Client: A phenylalanine on one of the target's loops lies against both helices of my 66-residue minibinder. The target is a bifunctional deaminase-reductase C-terminal domain-containing protein from Eubacteriales bacteria.

Target sequence: MNKLILYIAMSLDGYIAEKDGGIRFLEETPGPSPDLGYEKFYSSVQAVLLGGKTYRQIKNDLSPGKWPYEGMPCYVCTRQQHPFDPNVQFTSLPPGRQVLDLISKDHSGNIWLMGGGEIIRCFMRENLIDQYYIYVMPTVLGDGIPLFPAGFPKTDLKLESCKNIGEIVELIYQKGANKG

Starting binder: MSEERREEALAEFEEAYGESYNSVFRLIRVLKRHNPGITPEDALEIVRGMQRAFSDAYEALLRALR

Predicted complex (target, then binder):
């Protein structure tokens, strides 16, 4: 069965991006560039799932001219108009079970829920995230785009592991046990 | 060519591309199953070849719709 994995960094106070969408706090982390297990995680991923805003930020601002996930199936949930981009498949399906079913027709394995906050909210509403890999940066940002924006039910999780990687805390949670 | 017809043609192309996009990755899995020595770079080059062909087809469609 495919697992939907939220793999993401946040500030200590729960933000995934600065108010303007920038990620300077991730780029300015003191010390050596830590290995957060990203390459191992990415090698386990069979598809990436992201929202339109995150897609546009990657395409236009963070990596203009060079899609960073070449060769990886990437599904962009958006209802906005977009130029053709062979690196991704756009879908206007609402984020949730329908999109996971679409991806699962052709892929068997881990699906990386990349973000941003709006698409995360959609999957939280249906409790569809199987694992939460959260990297807590040693920064209190003070304001920003929250990892978990309001608009979904209280959701209980099960702690799988917690460890530090230098000054960064890795938190791994699982979806809580289903009754039945 | 009306703007509506242009938009419809491009949407039709995008729908067909989505089906092809998924099929390429299924073919990559077939290759890996029968040639486990295939490198990630070899697989990437196959994906790049498909993407170039569809980009060329998309540009040809844009020229036809002008």
């Amino acid at each position: 069965m495919n697992k939907l994995i939220l793999y993401i960094a946040m500030s200590l106070d729960g933000y995934i991006a600065e108010k303007d969408g920038g990620i300077r706090f991730l780029e300015e982390t003191p010390g050596p560039s830590p290995d957060l297990g990203y390459e191992k995680f990415y090698s386990s991923v069979q598809a990436v799932l992201l929202g339109g805003k995150t897609y546009r930020q990657i395409k236009n601002d963070l990596s203009p001219g060079k899609w960073p996930y070449e060769g990886m199936p990437c599904y962009v949930c958006t209802r906005q108009q977009h130029p053709f981009d062979p690196n991704v498949q756009f879908t206007s399906l609402p984020p949730g079970r329908q999109v996971l079913d679409l991806i699962s027709k052709d892929h068997s394995g881990n699906i990386w829920l990349m973000g941003g906050g709006e698409i995360i909210r959609c999957f939280m509403r249906e409790n569809l995230i199987d694992q939460y890999y959260i990297y807590v940066m040693p920064t209190v940002l003070g304001d920003g785009i929250p990892l978990f924006p309001a608009g979904f039910p209280k959701t209980d999780l099960k702690l799988e592991s917690c460890k530090n990687i230098g000054e960064i805390v890795e938190l791994i949670y699982q979806k809580g046990a289903n009754k039945g | 060519m009306s703007e509506e017809r242009r938009e419809e043609a491009l949407a039709e192309f995008e729908e067909a591309y989505g089906e092809s996009y998924n099929s390429v990755f299924r073919l990559i899995r077939v290759l890996k199953r029968h040639n486990p020595g295939i490198t990630p770079e070899d697989a990437l080059e196959i994906v790049r070849g498909m993407q170039r062909a569809f980009s060329d087809a998309y540009e040809a469609l844009l020229r036809a719709l002008r």

Consultant: That is target F84, which meets binder F13, E14, Y17 and Y58. The site continues past target P86 to E70 through P73, the strand residues Y75 and Q89, and D106 and H107. Every structure and outcome here is a prediction, with no measured affinity behind it.

Client: What do Y17M and N22H do in the binder's first helix?

Consultant: Predicted affinity falls. Binder Y17 lies against target F84 and P86 and hydrogen-bonds to the P86 backbone; methionine keeps only F84. H22 bonds to target D106 but gives up the bonds N22 makes to Y75 and Q89, and binder Y21 rearranges its contacts. Either change could be responsible. The start remains the working design.

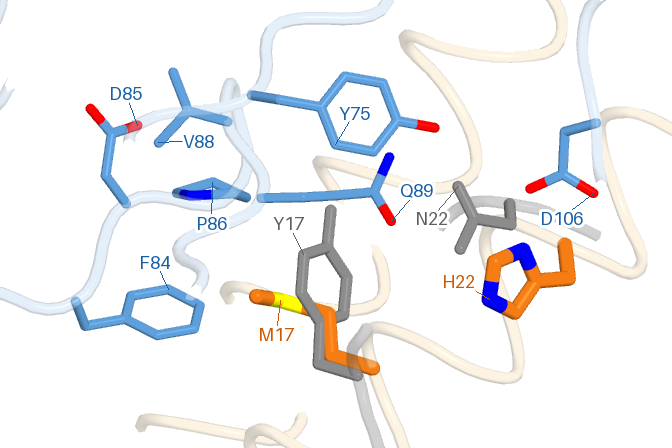
Y17M and N22H near target F84, P86, Y75, Q89 and D106, with old side chains gray, new ones orange and target residues blue. Dashes in these pictures mark polar contacts in a single prediction; the discussion ignores those that don't recur across predictions.

Client: And R48E with Y58L, in the second helix?

Consultant: The predicted loss is large, and no reliable binding mode emerges. Binder R48 forms a salt bridge with target E70, which glutamate would probably repel. Y58L also takes an aromatic ring away from target F84, so the causes cannot be separated.

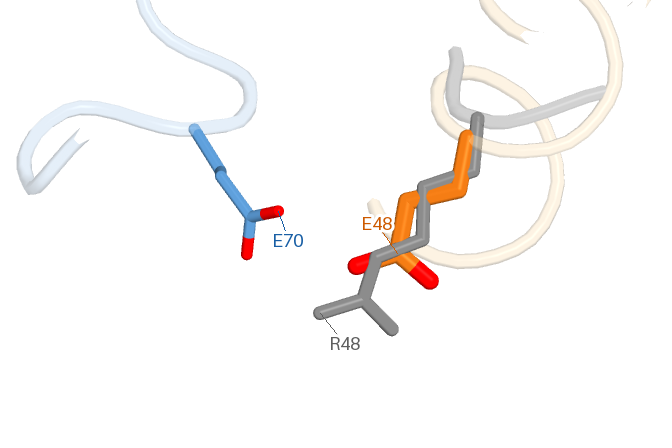
R48E beside target E70, superimposed on the earlier design's pose.

Client: How about F25Q and Y58W?

Consultant: They are predicted to destabilize the complex severely, leaving the binder's placement uncertain. Binder F25 covers target G71, M72, P73 and H107, a surface that polar glutamine may fit poorly. Tryptophan could also be too bulky beside target F84.

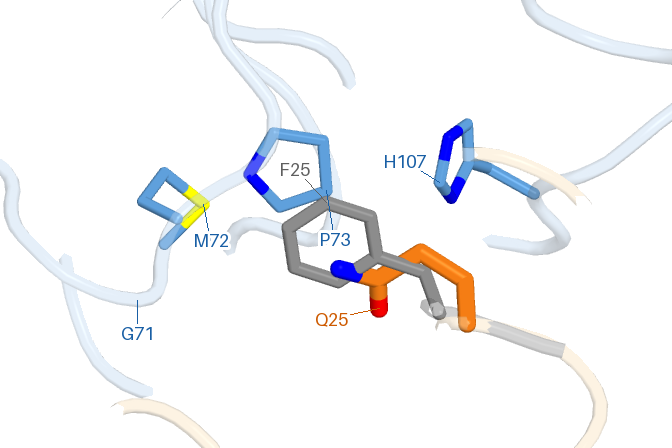
F25Q overlaid on the earlier pose, with target G71, M72, P73 and H107.

Client: What happens with Y17N and S55A?

Consultant: Predicted affinity falls sharply, with no dependable structure to inspect. Binder S55 only grazes target F84 and P86, whereas Y17 sits firmly on both. I suspect the short asparagine cannot replace that ring, though the pairing leaves this unproven.

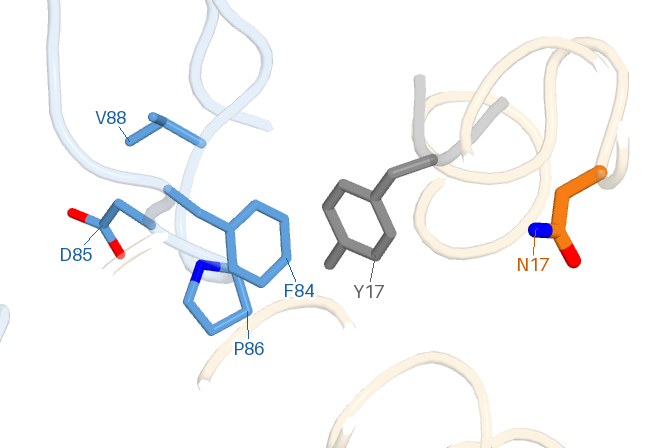
Y17N placed on the earlier pose, near target F84, P86 and V88.

Client: Suppose the only change is F25W.

Consultant: The predicted effect is neutral. Tryptophan covers the same target residues as phenylalanine, G71, M72, P73 and H107, so this patch seems to accept either ring. Added contacts from binder E14 to target H82 and binder R26 to target D106 bring no net benefit. The working design keeps F25.

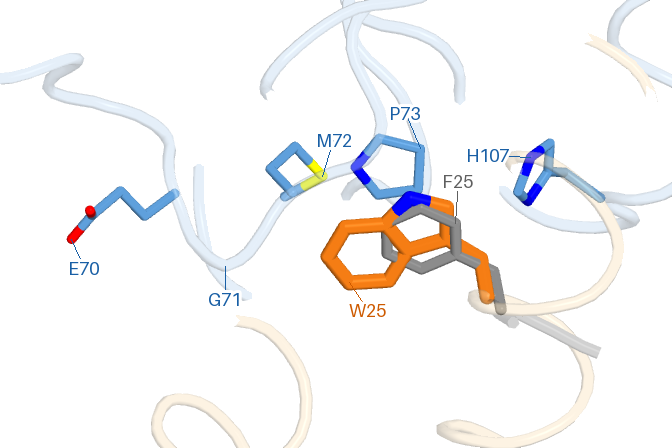
F25W against target G71, M72, P73 and H107.

Client: What about E7Q with F13L?

Consultant: The modelled interface deteriorates. Binder position 7 just brushes target Q81 either way. Binder F13, however, rests on target F84, while leucine finds no lasting contact. Losing that ring-to-ring packing is the likelier cause.

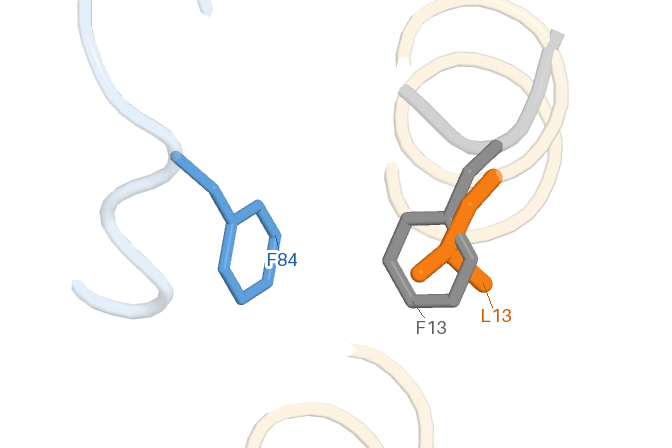
F13L next to target F84.

Client: Does R29Y make a difference?

Consultant: Predicted affinity is essentially unchanged. Binder R29 hydrogen-bonds to target H107 and the D106 backbone; tyrosine instead leans on target Q46. The new packing may offset the lost bonds. R29 stays.

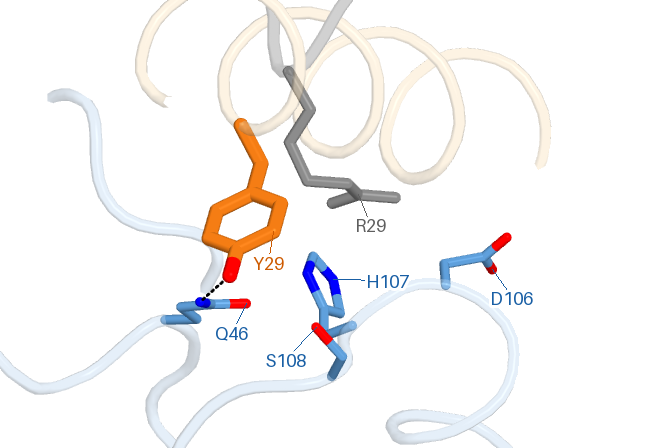
R29Y among target Q46, D106 and H107.

Client: And R29V together with L44M?

Consultant: That is a predicted loss, and the binder's position becomes doubtful. Valine cannot make arginine's hydrogen bonds and is probably too short to reach target Q46 as tyrosine does. Methionine may also disturb the packing of binder L44 against target E70.

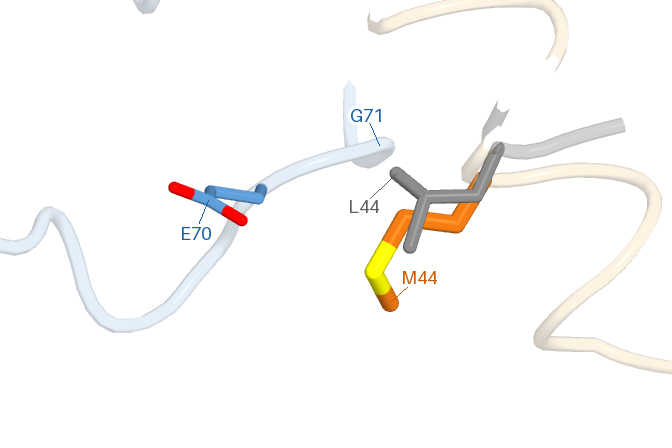
L44M near target E70 and G71.

Client: How does a candidate with E7Q and E14Q fare?

Consultant: Predicted affinity rises, and this becomes the working design. Binder Q7 still barely reaches target Q81. Where E14 packs against target F84, Q14 lightly touches H82, P83, F84 and F90. These contacts do not explain the result. Removing negative charge may suit an acid-rich target, but neither change is isolated.

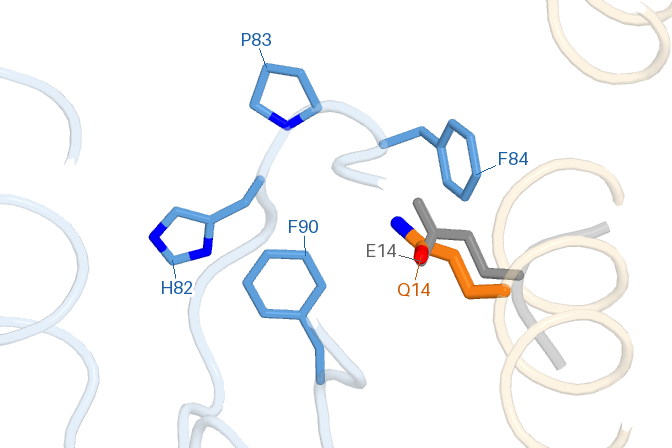
E14Q beside target H82, P83, F84 and F90.

Client: From there, what do Y17V and G18Q give?

Consultant: The predicted effect is strongly negative, with no trustworthy arrangement of the complex. Valine lacks the ring and hydroxyl that binder Y17 offers target F84 and P86. Glutamine also adds bulk where binder G18 skims target Q89. Every replacement of Y17 so far accompanies a predicted loss, though always alongside another change.

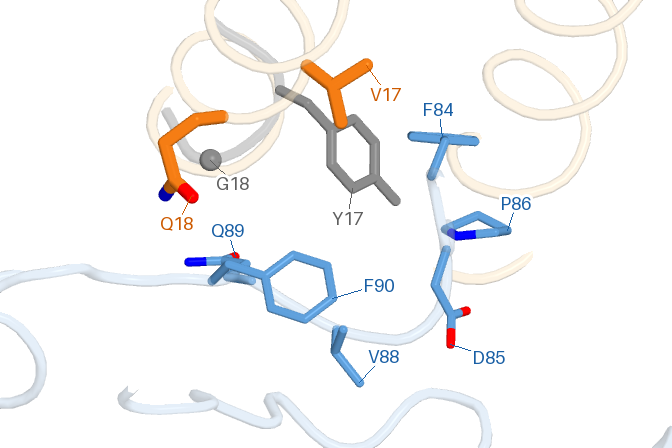
Y17V and G18Q facing target F84, P86, V88 and Q89.

Client: What about F13I and R26E?

Consultant: Predicted affinity falls steeply, and the binding mode is again unresolved. Isoleucine removes a ring from target F84. Glutamate replaces the salt bridge between binder R26 and target D106 with a likely repulsion. Both could contribute.

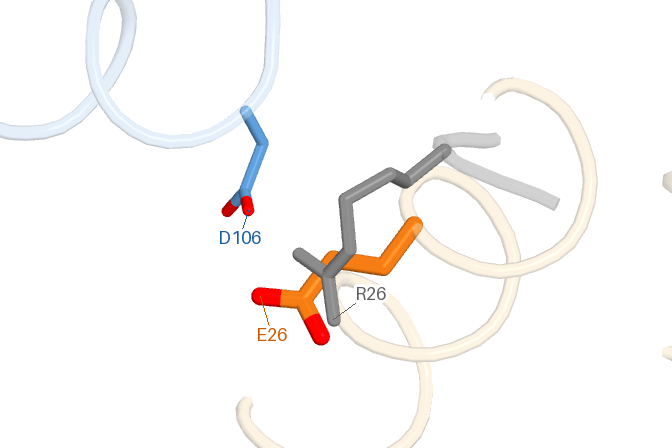
R26E next to target D106.

Client: And N22H, this time with Q51M?

Consultant: The modelled interface deteriorates badly. Binder H22 again bonds to target D106 while giving up Y75 and Q89. M51 lies against target P86 and N87, but cannot make glutamine's hydrogen bond to the P86 backbone. Lost polar contacts at both positions are a plausible explanation.

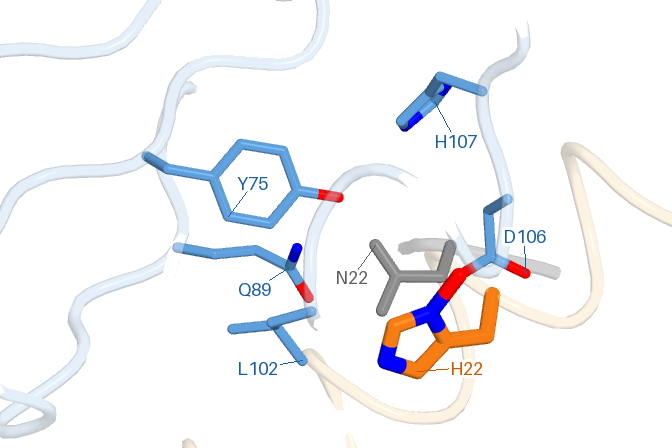
N22H among target Y75, Q89, D106 and H107.

Client: How do R26Y and R48E behave together?

Consultant: They bring a large predicted loss, and the binder shifts on the target. Both salt bridges disappear: binder Y26 hardly touches target D106, and binder E48 sits near the equally negative target E70. Both candidates containing R48E fare poorly, which is consistent with repulsion there.

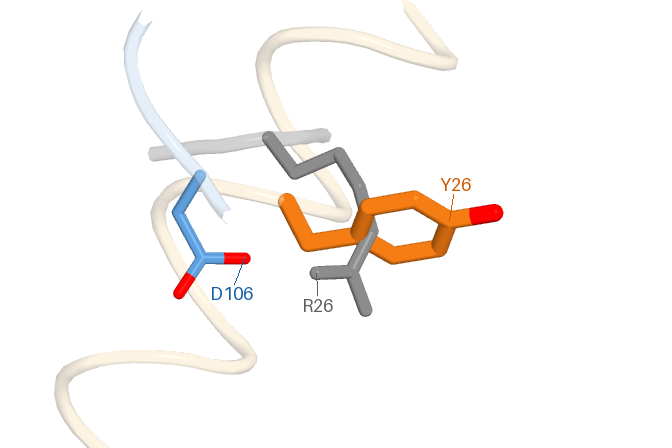
R26Y beside target D106.

Client: What if I combine Y21R, F25Y and L44D?

Consultant: The combination is predicted to destabilize the complex. In the working design, binder Y21 bonds to the backbone of target M72, C74 and N87 and packs against P73 and N87 through Q89. Arginine bonds to the P86 and N87 backbone and packs only on V88. Binder Y25 keeps target P73 and H107 but loses G71 and M72, while binder D44 gives up leucine's packing on E70. Thinner packing may be the cost, but no single change can be blamed.

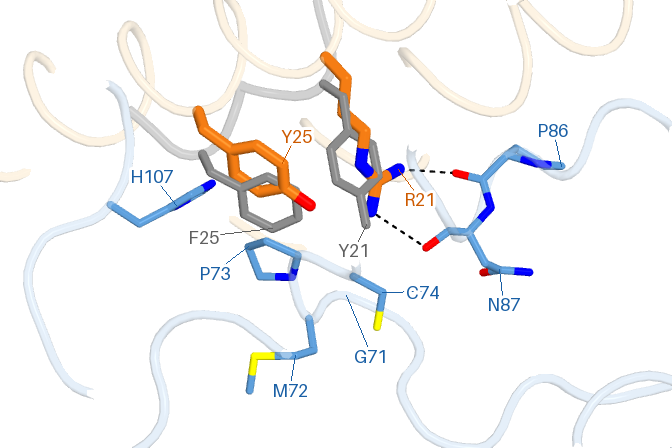
Y21R and F25Y near target G71 through C74, P86, N87 and H107.

Client: And Y21Q alone?

Consultant: The modelled interface improves, so Q21 joins the working design. Binder Q21 gives up tyrosine's backbone bonds and much of its packing. Instead it hydrogen-bonds to the target P86 backbone and to Q89, against which it also rests. This change is isolated, so the credit is its own. A smaller, flexible amide may match these polar groups better than a rigid ring.

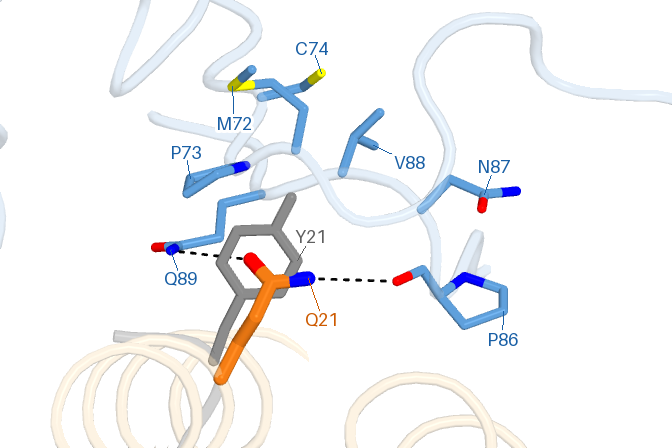
Y21Q with target P73, P86, N87, V88 and Q89.

Client: What do V47I, Q51K and S55T do in the second helix?

Consultant: They give a predicted gain, and all are carried forward. Binder I47 packs against target G71, which valine only grazes. K51 loses glutamine's bond to the target P86 backbone but still lies on that proline, and it bonds to N87 and the E70 backbone. T55, like serine, only brushes target F84 and P86. Elsewhere, binder F25 gains target M72 and loses H107, binder R29 gains Q46, and binder Q14 loses a bond to the H82 backbone. Closer packing and lysine's reach may both help, but their shares are unknown.

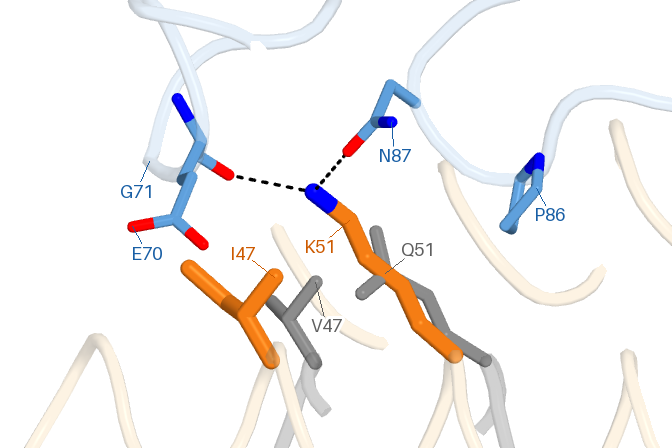
Q51K and V47I near target E70, G71, P86 and N87.

Client: Which design is best overall?

Consultant: That last candidate, carrying E7Q, E14Q, Y21Q, V47I, Q51K and S55T. Its predicted affinity is far above the start's, and its interface is modelled with confidence.

Final binder: MSEERRQEALAEFQEAYGESQNSVFRLIRVLKRHNPGITPEDALEIIRGMKRAFTDAYEALLRALR

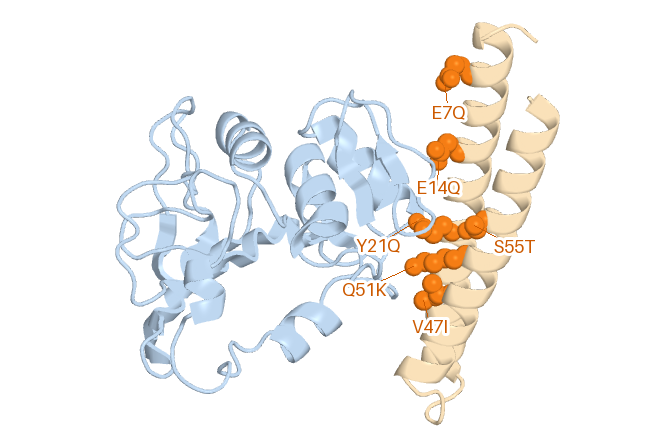
The final complex, with the target pale blue, the binder pale orange and side chains that differ from the start shown as orange spheres.

Client: So what does this target want from a binder?

Consultant: The predictions favor aromatic rings around target F84, supplied by binder F13, Y17 and Y58, with Y17 also bonding to the P86 backbone. Target G71 through P73 takes phenylalanine or tryptophan at binder position 25, and the best design adds I47 against G71.

The polar middle of the site favors amides: binder Q21 for target P86 and Q89, and binder N22 for Y75, Q89, D106 and H107. Around target E70, the best design has binder L44 for packing, R48 for a salt bridge and K51 reaching across to N87. Binder position 29 accepts arginine or tyrosine, and neutral glutamines at 7 and 14 are favored as a pair.

The predictions argue against acids at binder positions 26, 44 and 48, non-aromatic residues at 13, 17 and 25, histidine at 22 and methionine at 51. Those warnings all come from combined changes, so each is less certain than the predicted benefit of Q21.